Mutating a helical minibinder against a Negativicutes phage related protein

The surface this minibinder covers on its target, a phage related protein from Negativicutes, is mostly helical, with a stretch of nonpolar side chains and an acidic loop to one side. The 79-residue binder lays two helices across it. All structures and outcomes here are computed, so the rankings reflect predictions rather than measured affinities.

Target sequence: MDELAQIKSYLRIDEDLVEDDELLKALVEAGKRYITTATGKAYKDNDAVMRLCLTLFVAHQYNDRTMVSKNNVQEYSHSLSDILKHIESSDDYEKVAK

Starting binder: SEMESVIALVRELLRDLGNILRRRIERIRRAREAGEITEEQMRERIRRSRRNARDLAEEVLEDAELLLRQMREEEERRQ

Predicted structure:
């Protein structure tokens, strides 16, 4: 339904408060790598499902800024895992090339 | 069910976004208390932060609706 502007809106919510820009950029990059590793699919810009996964990853990691988690960022709910499985099994997404 | 999973995801995400907004407002107020910004600047930044958070929450709901539609369409193709 919406285009490239929605992804930029997700990333720009912090432009008005520039304090954490470097952290948020790093979390976005980490989130994209996490999604591609978990699903075997290339990250797809302007995609609602990818945006939900990335937003959940970034929001959760940003809230847990101490990073005291013993494991990966993956004290996630089953909801993220279900979305990742949807992406992995869907023909709408391109497999990662090497 | 898939619908219940998406609803739970939306709740979790909106809660996380609310926590981010609250912490951002706290940082803005601390900057005011430290004299780094004026009261007018503080009010403007808080208003903008709340608007941005509301807009993002609306986008999350729209994206969740699209995800549910995709899942429903895939289920129909299997029948």
């Amino acid at each position: 339904m919406d285009e490239l502007a929605q992804i930029k809106s997700y990333l720009r919510i912090d432009e008005d408060l520039v304090e954490d820009d470097e952290l948020l950029k790093a979390l976005v990059e980490a989130g994209k790598r996490y999604i591609t590793t978990a699903t075997g699919k290339a990250y797809k810009d302007n995609d609602a499902v990818m945006r939900l996964c990335l937003t959940l990853f970034v929001a959760h990691q940003y809230n847990d800024r101490t990073m005291v988690s013993k494991n990966n960022v993956q004290e996630y709910s089953h909801s993220l895992s279900d979305i990742l499985k949807h992406i992995e099994s869907s023909d709408d997404y391109e497999k990662v090339a090497k | 069910s898939e619908m219940e999973s998406v609803i739970a995801l939306v709740r979790e995400l909106l809660r996380d976004l609310g926590n981010i907004l609250r912490r951002r407002i706290e940082r803005i107020r601390r900057a005011r208390e430290a004299g780094e910004i004026t009261e007018e600047q503080m009010r403007e930044r808080i208003r903008r932060s709340r608007r941005n958070a509301r807009d993002l929450a609306e986008e999350v709901l729209e994206d969740a609706e699209l995800l549910l539609r995709q899942m429903r369409e895939e289920e129909e193709r299997r029948q």

Each variant is built on the best design so far, the incumbent. Mutated positions always belong to the binder.

The first variant combines I20T, D63W and L66W. Ile20 rests against target Ala59 and Tyr62, and Leu66 against target Ala48. Asp63 touches target Ala48 and Leu52, hydrogen-bonds to Tyr10 and pairs with Arg51. Predicted binding goes down sharply, and no reliable pose emerges. Losing both nonpolar contact and a salt bridge may be responsible, but the effects of the three mutations cannot be separated.

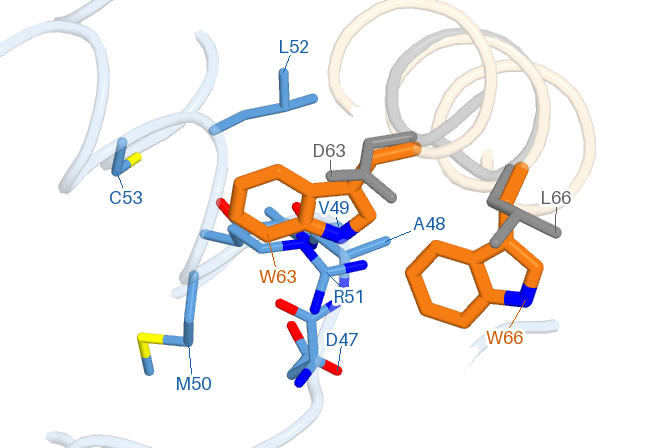
D63W and L66W overlaid on the earlier pose, with old side chains gray, new ones orange and target residues, including Ala48, Arg51 and Leu52, blue. Dashes in these pictures mark polar contacts in a single prediction; the text counts only contacts that most of the models share.

Next come D16F, R23D and L67H. Asp16 contacts target Ala59 and Asn63, Arg23 grazes that same asparagine, and Leu67 sits among target Val49, Leu52, Ile83 and His86. When you put these in, expected affinity falls steeply and the binder's placement becomes uncertain. A polar histidine in a largely nonpolar patch is one plausible cause.

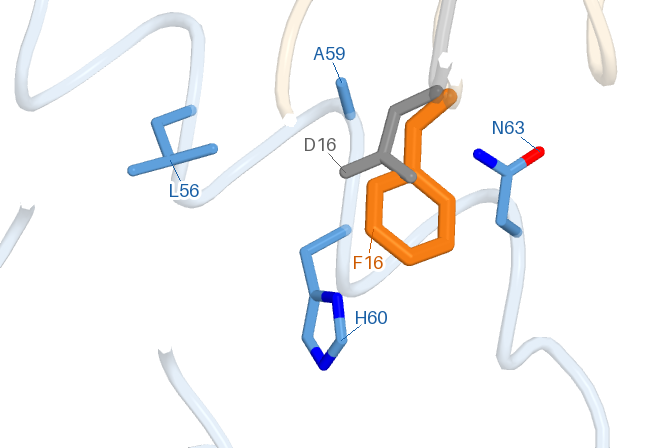
D16F on the earlier pose, near target Ala59, His60 and Asn63.

D16G and L67R change two of those same contact residues. Together they strongly disfavor modelled binding, leaving no dependable pose. Glycine tends to destabilize helices and arginine is costly to bury, so either could contribute.

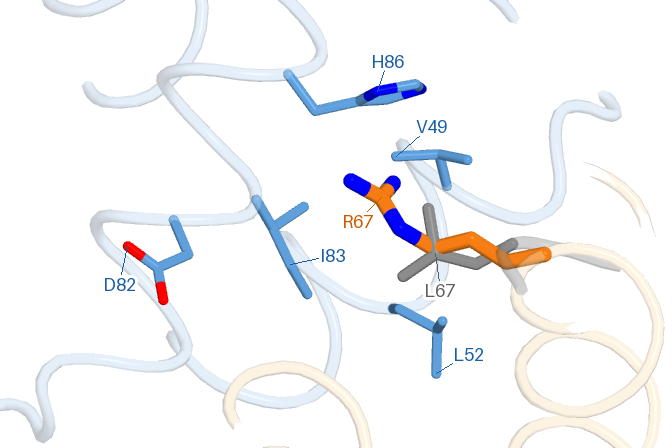
L67R on the earlier pose, with target Val49, Leu52, Ile83 and His86.

D63V alone replaces the aspartate that links target Tyr10 and Arg51. The computed call is a large loss. The complex is too uncertain to inspect, but valine can form neither the hydrogen bond nor the salt bridge, which suggests those polar links matter.

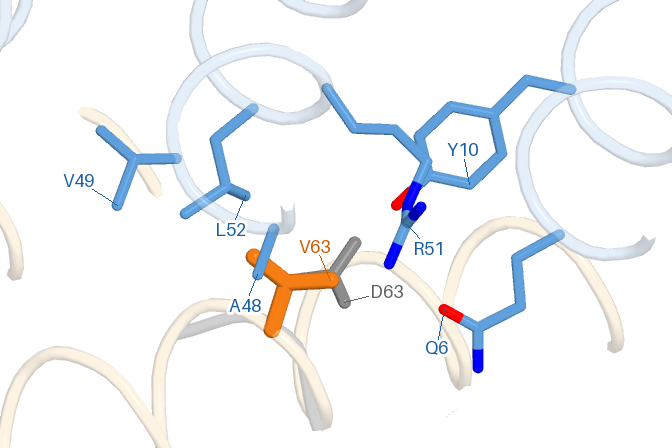
D63V on the earlier pose, beside target Tyr10, Arg51 and Leu52.

E59L changes a glutamate that only brushes target Tyr10. The prediction places it far below the incumbent, without a trustworthy pose. So light a contact does not explain so large a drop.

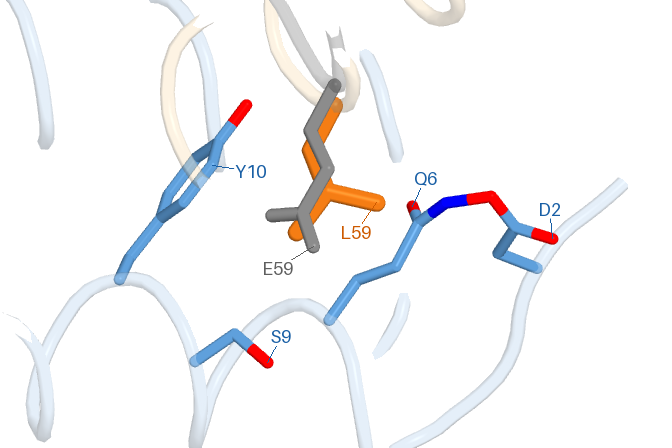
E59L on the earlier pose, near target Gln6 and Tyr10.

L9Y comes paired with Q70F. Leu9 lies against target Leu56, Ser79 and Ile83, while Gln70 hydrogen-bonds to target His86. Predicted binding goes far down, and no clear arrangement remains. Tyrosine may crowd the leucine's site, and phenylalanine cannot keep the glutamine's hydrogen bond.

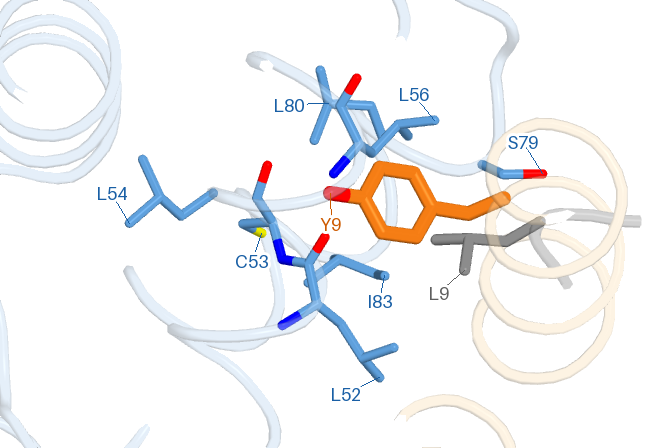
L9Y on the earlier pose, among target Leu56, Ser79 and Ile83.

D16T and E59H alter the aspartate beside target Ala59 and Asn63 and the glutamate near target Tyr10. With both in, expected affinity roughly holds, and the starting design stays the incumbent. Thr16 now lies against target Ala59 and Asn63, and His59 against target Tyr10. Neither negative charge seems essential, at least in this pairing, where both replacements are polar.

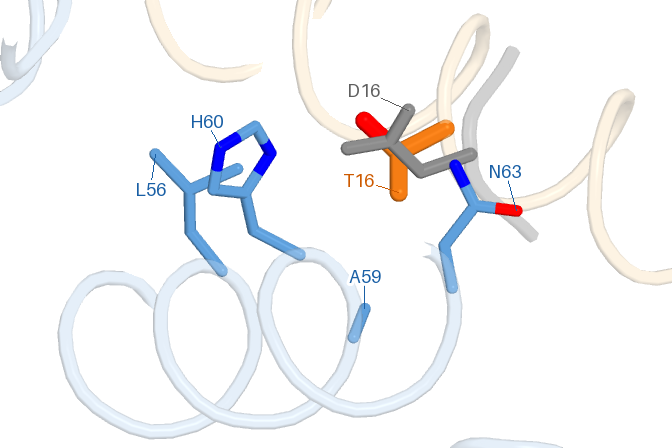
D16T with target Ala59, His60 and Asn63.

I20F and R48N replace the isoleucine on target Ala59 and Tyr62 and the arginine paired with target Asp16. The combination disfavors modelled binding and gives no firm pose. Asparagine cannot supply the salt bridge, and the ring may fit poorly, though neither is tested alone.

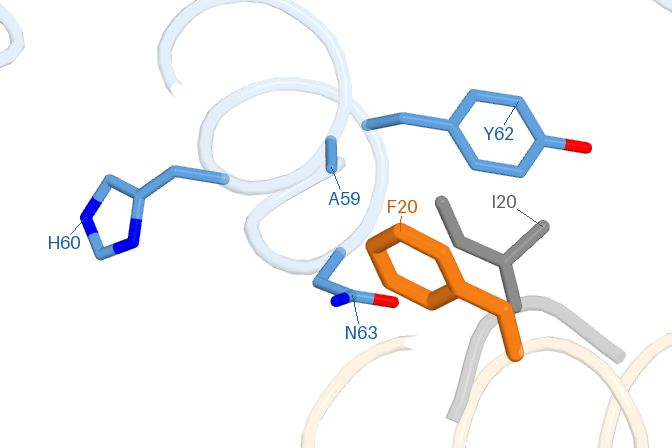
I20F on the earlier pose, beside target Ala59, Tyr62 and Asn63.

L56Y enlarges a leucine that leans on target Tyr10. The computed call is a loss, with the new contacts uncertain. Perhaps this spot suits a compact aliphatic side chain better than a long, polar-tipped ring.

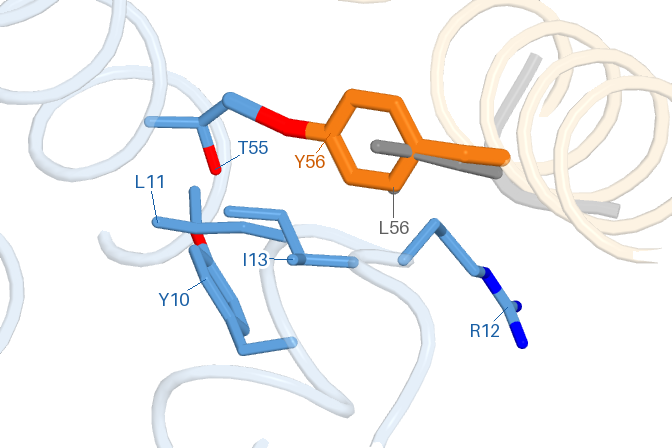
L56Y near target Tyr10, Ile13 and Thr55.

R45E reverses the charge of a residue with no consistent target contact. The prediction puts it below the incumbent, again without a settled pose. Direct contacts offer no explanation, though repulsion from the target's nearby acidic loop is possible.

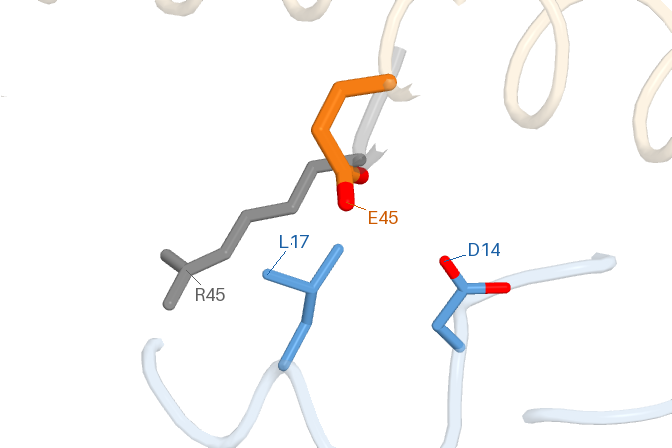
R45E with target Asp14 and Leu17.

L13V, I28V and L67R arrive together. In the first helix, Leu13 rests on target Thr55 and Leu56, and Ile28 makes no regular contact. In the second, Leu67 occupies the patch around target Val49 and Ile83. Predicted binding goes down heavily, and the pose cannot be trusted. This is another large loss involving Arg67, which fits the idea that the patch resists a charge, although shortening Leu13 could also cost nonpolar contact.

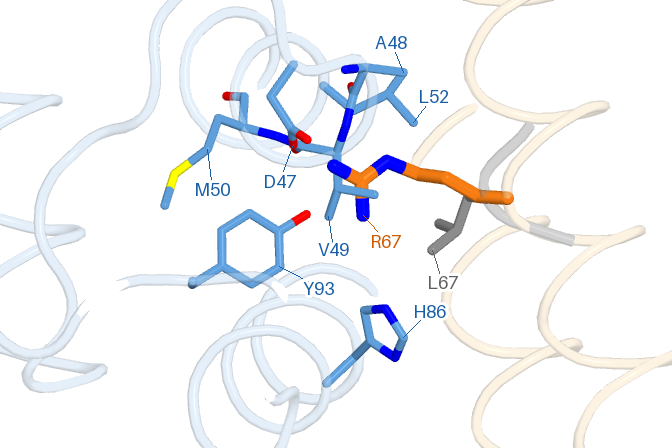
L67R on the earlier pose, near target Val49, Leu52 and His86.

E2P replaces a glutamate at the start of the first helix that has no lasting contact with the target. When you put it in, expected affinity rises substantially, and this variant becomes the incumbent. Pro2 settles against target Asp82. Elsewhere, binder Asn52 gains a backbone hydrogen bond with target Arg12 and binder Glu74 bonds to target His86, while binder Asp63 loses touch with target Leu52. Proline is well tolerated in a helix's first turn, and removing a negative charge near the target's aspartate probably helps.

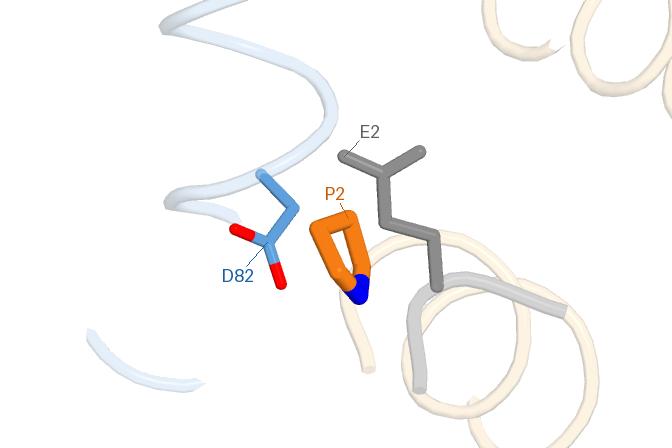
E2P beside target Asp82, with the old binder overlaid on the new pose.

L66H, made with Pro2 in place, changes a leucine that now only skims target Ala48. Its influence on modelled binding is about neutral, so it is not carried forward. His66 sits against target Ala48, and binder Asn52 loses its bond to target Arg12. The position probably lies at the rim of the interface, where a polar side chain can still reach water.

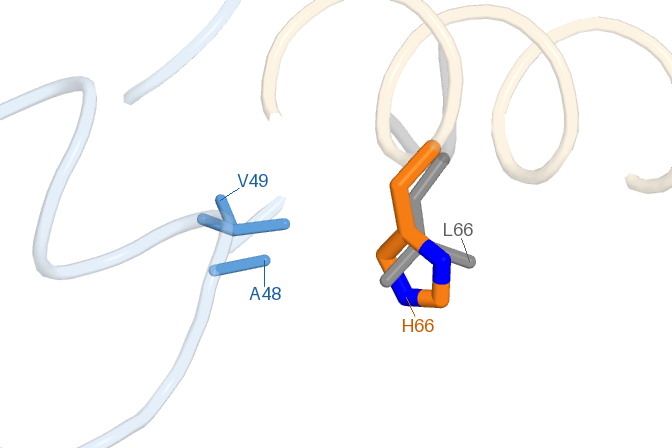
L66H with target Ala48 and Val49.

L67K and E74D replace the leucine touching target Val49, Ile83 and His86 and the glutamate bonded to that histidine. The computed call is a large loss, with no credible pose. Lysine would bring a charge into the nonpolar patch, as arginine would, and the shorter aspartate may fail to reach the histidine. Their shares cannot be told apart.

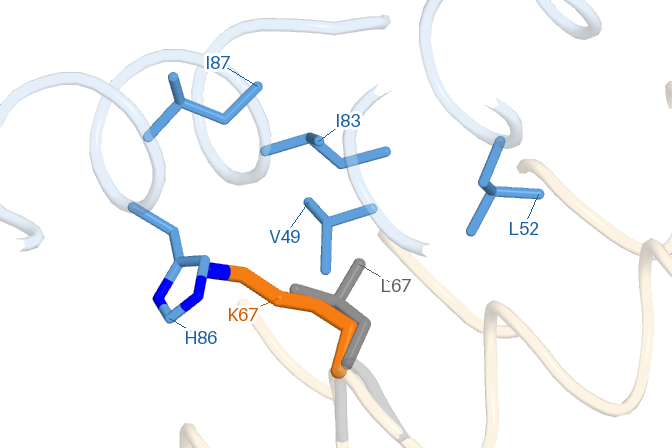
L67K on the earlier pose, among target Val49, Leu52, Ile83 and His86.

S5R and L67W replace a serine that hydrogen-bonds to target Asp82 and that same leucine. The prediction places this pair above the incumbent, so both join Pro2. Trp67 covers target Val49, Leu52, Ile83 and His86, whereas Arg5 only grazes target Asp82. The first helix also trades contacts. Binder Leu9 and Glu12 gain hydrogen bonds to target Ser79, and Glu12 meets target Leu56, while binder Pro2, Leu9 and Asp16 lose their links to target Asp82, Leu80 and Asn63, respectively. The patch apparently accepts a large, mostly nonpolar ring, and a positive charge may suit the area around target Asp82, but neither mutation can be credited alone.

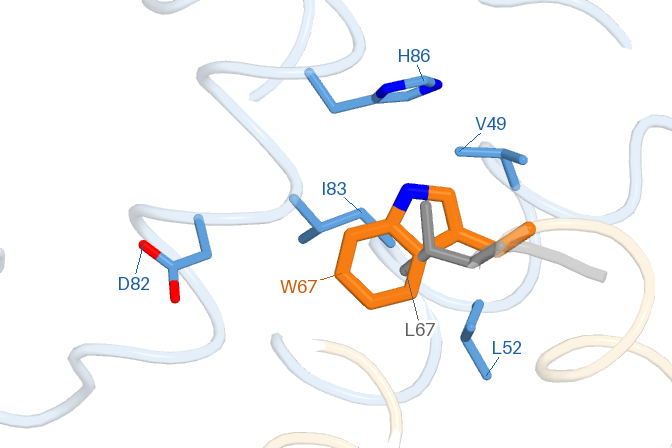
L67W with target Val49, Leu52, Ile83 and His86.

L13F, R24A and W67L change the leucine on target Thr55 and Leu56, an arginine that bonds to the backbone of target Arg12 and touches Ile13, and the tryptophan just introduced. Predicted binding goes up, and this variant takes over as the incumbent. Phe13 keeps the leucine's partners and also reaches target Ala59. Ala24 just brushes target Ile13 and Asp14, and Leu67 meets the same residues the tryptophan does. Binder Arg5 now forms a salt bridge with target Asp82, and Pro2 returns to that aspartate. Binder Leu9 regains target Leu80 but loses its hydrogen bond to Ser79, and both it and binder Glu12 come away from target Leu56. Broader nonpolar coverage by the phenylalanine is a plausible reason for the gain, though no variant isolates it.

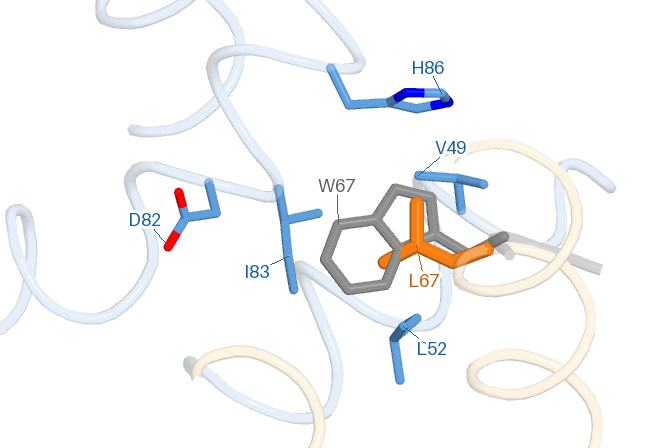
W67L with target Val49, Leu52, Ile83 and His86.

That variant is the best overall. It carries E2P, S5R, L13F and R24A, with position 67 back to leucine. Its predicted binding ranks far above the start's, and its interface is modelled with confidence.

Final binder: SPMERVIALVREFLRDLGNILRRAIERIRRAREAGEITEEQMRERIRRSRRNARDLAEEVLEDAELLLRQMREEEERRQ

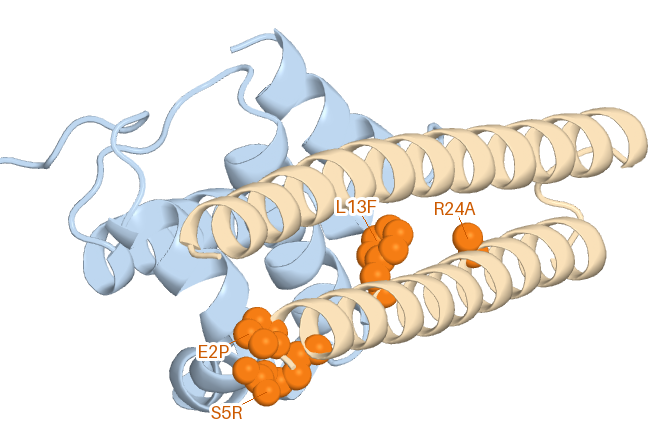
The whole final complex, with the target pale blue, the binder pale orange and the side chains that differ from the start as orange spheres.

For this target, the predictions favor a nonpolar center shared between both binder helices. Binder Phe13 covers target Thr55, Leu56 and Ala59, flanked by binder Leu9 on target Ser79 and Leu80 and binder Ile20 on target Tyr62 and Asn63. On the second helix, binder Leu56 rests on target Tyr10, and position 67 fills the patch of target Val49, Leu52, Ile83 and His86. Leucine and tryptophan both fit that patch in the models, while every variant with histidine, lysine or arginine there ranks far lower, always alongside other mutations. Extra bulk is not favored everywhere: tyrosine at binder position 56 loses on its own, and rings at 9 and 20 appear only in losing combinations.

Around that center, the predictions favor polar side chains that complement the target's charges. Keep binder Asp63 and Glu59 facing target Arg51, since the nonpolar replacement tried at each gives a large predicted loss, and keep a hydrogen-bonding residue such as Gln70 beside target His86. Binder Arg27, Arg45 and Arg48 meet the acidic stretch of target Asp14, Glu15, Asp16 and Asp20, while binder Pro2 and Arg5 sit against target Asp82. Glutamate at binder position 2 or 45, next to those acidic sites, is what the predictions would have you avoid.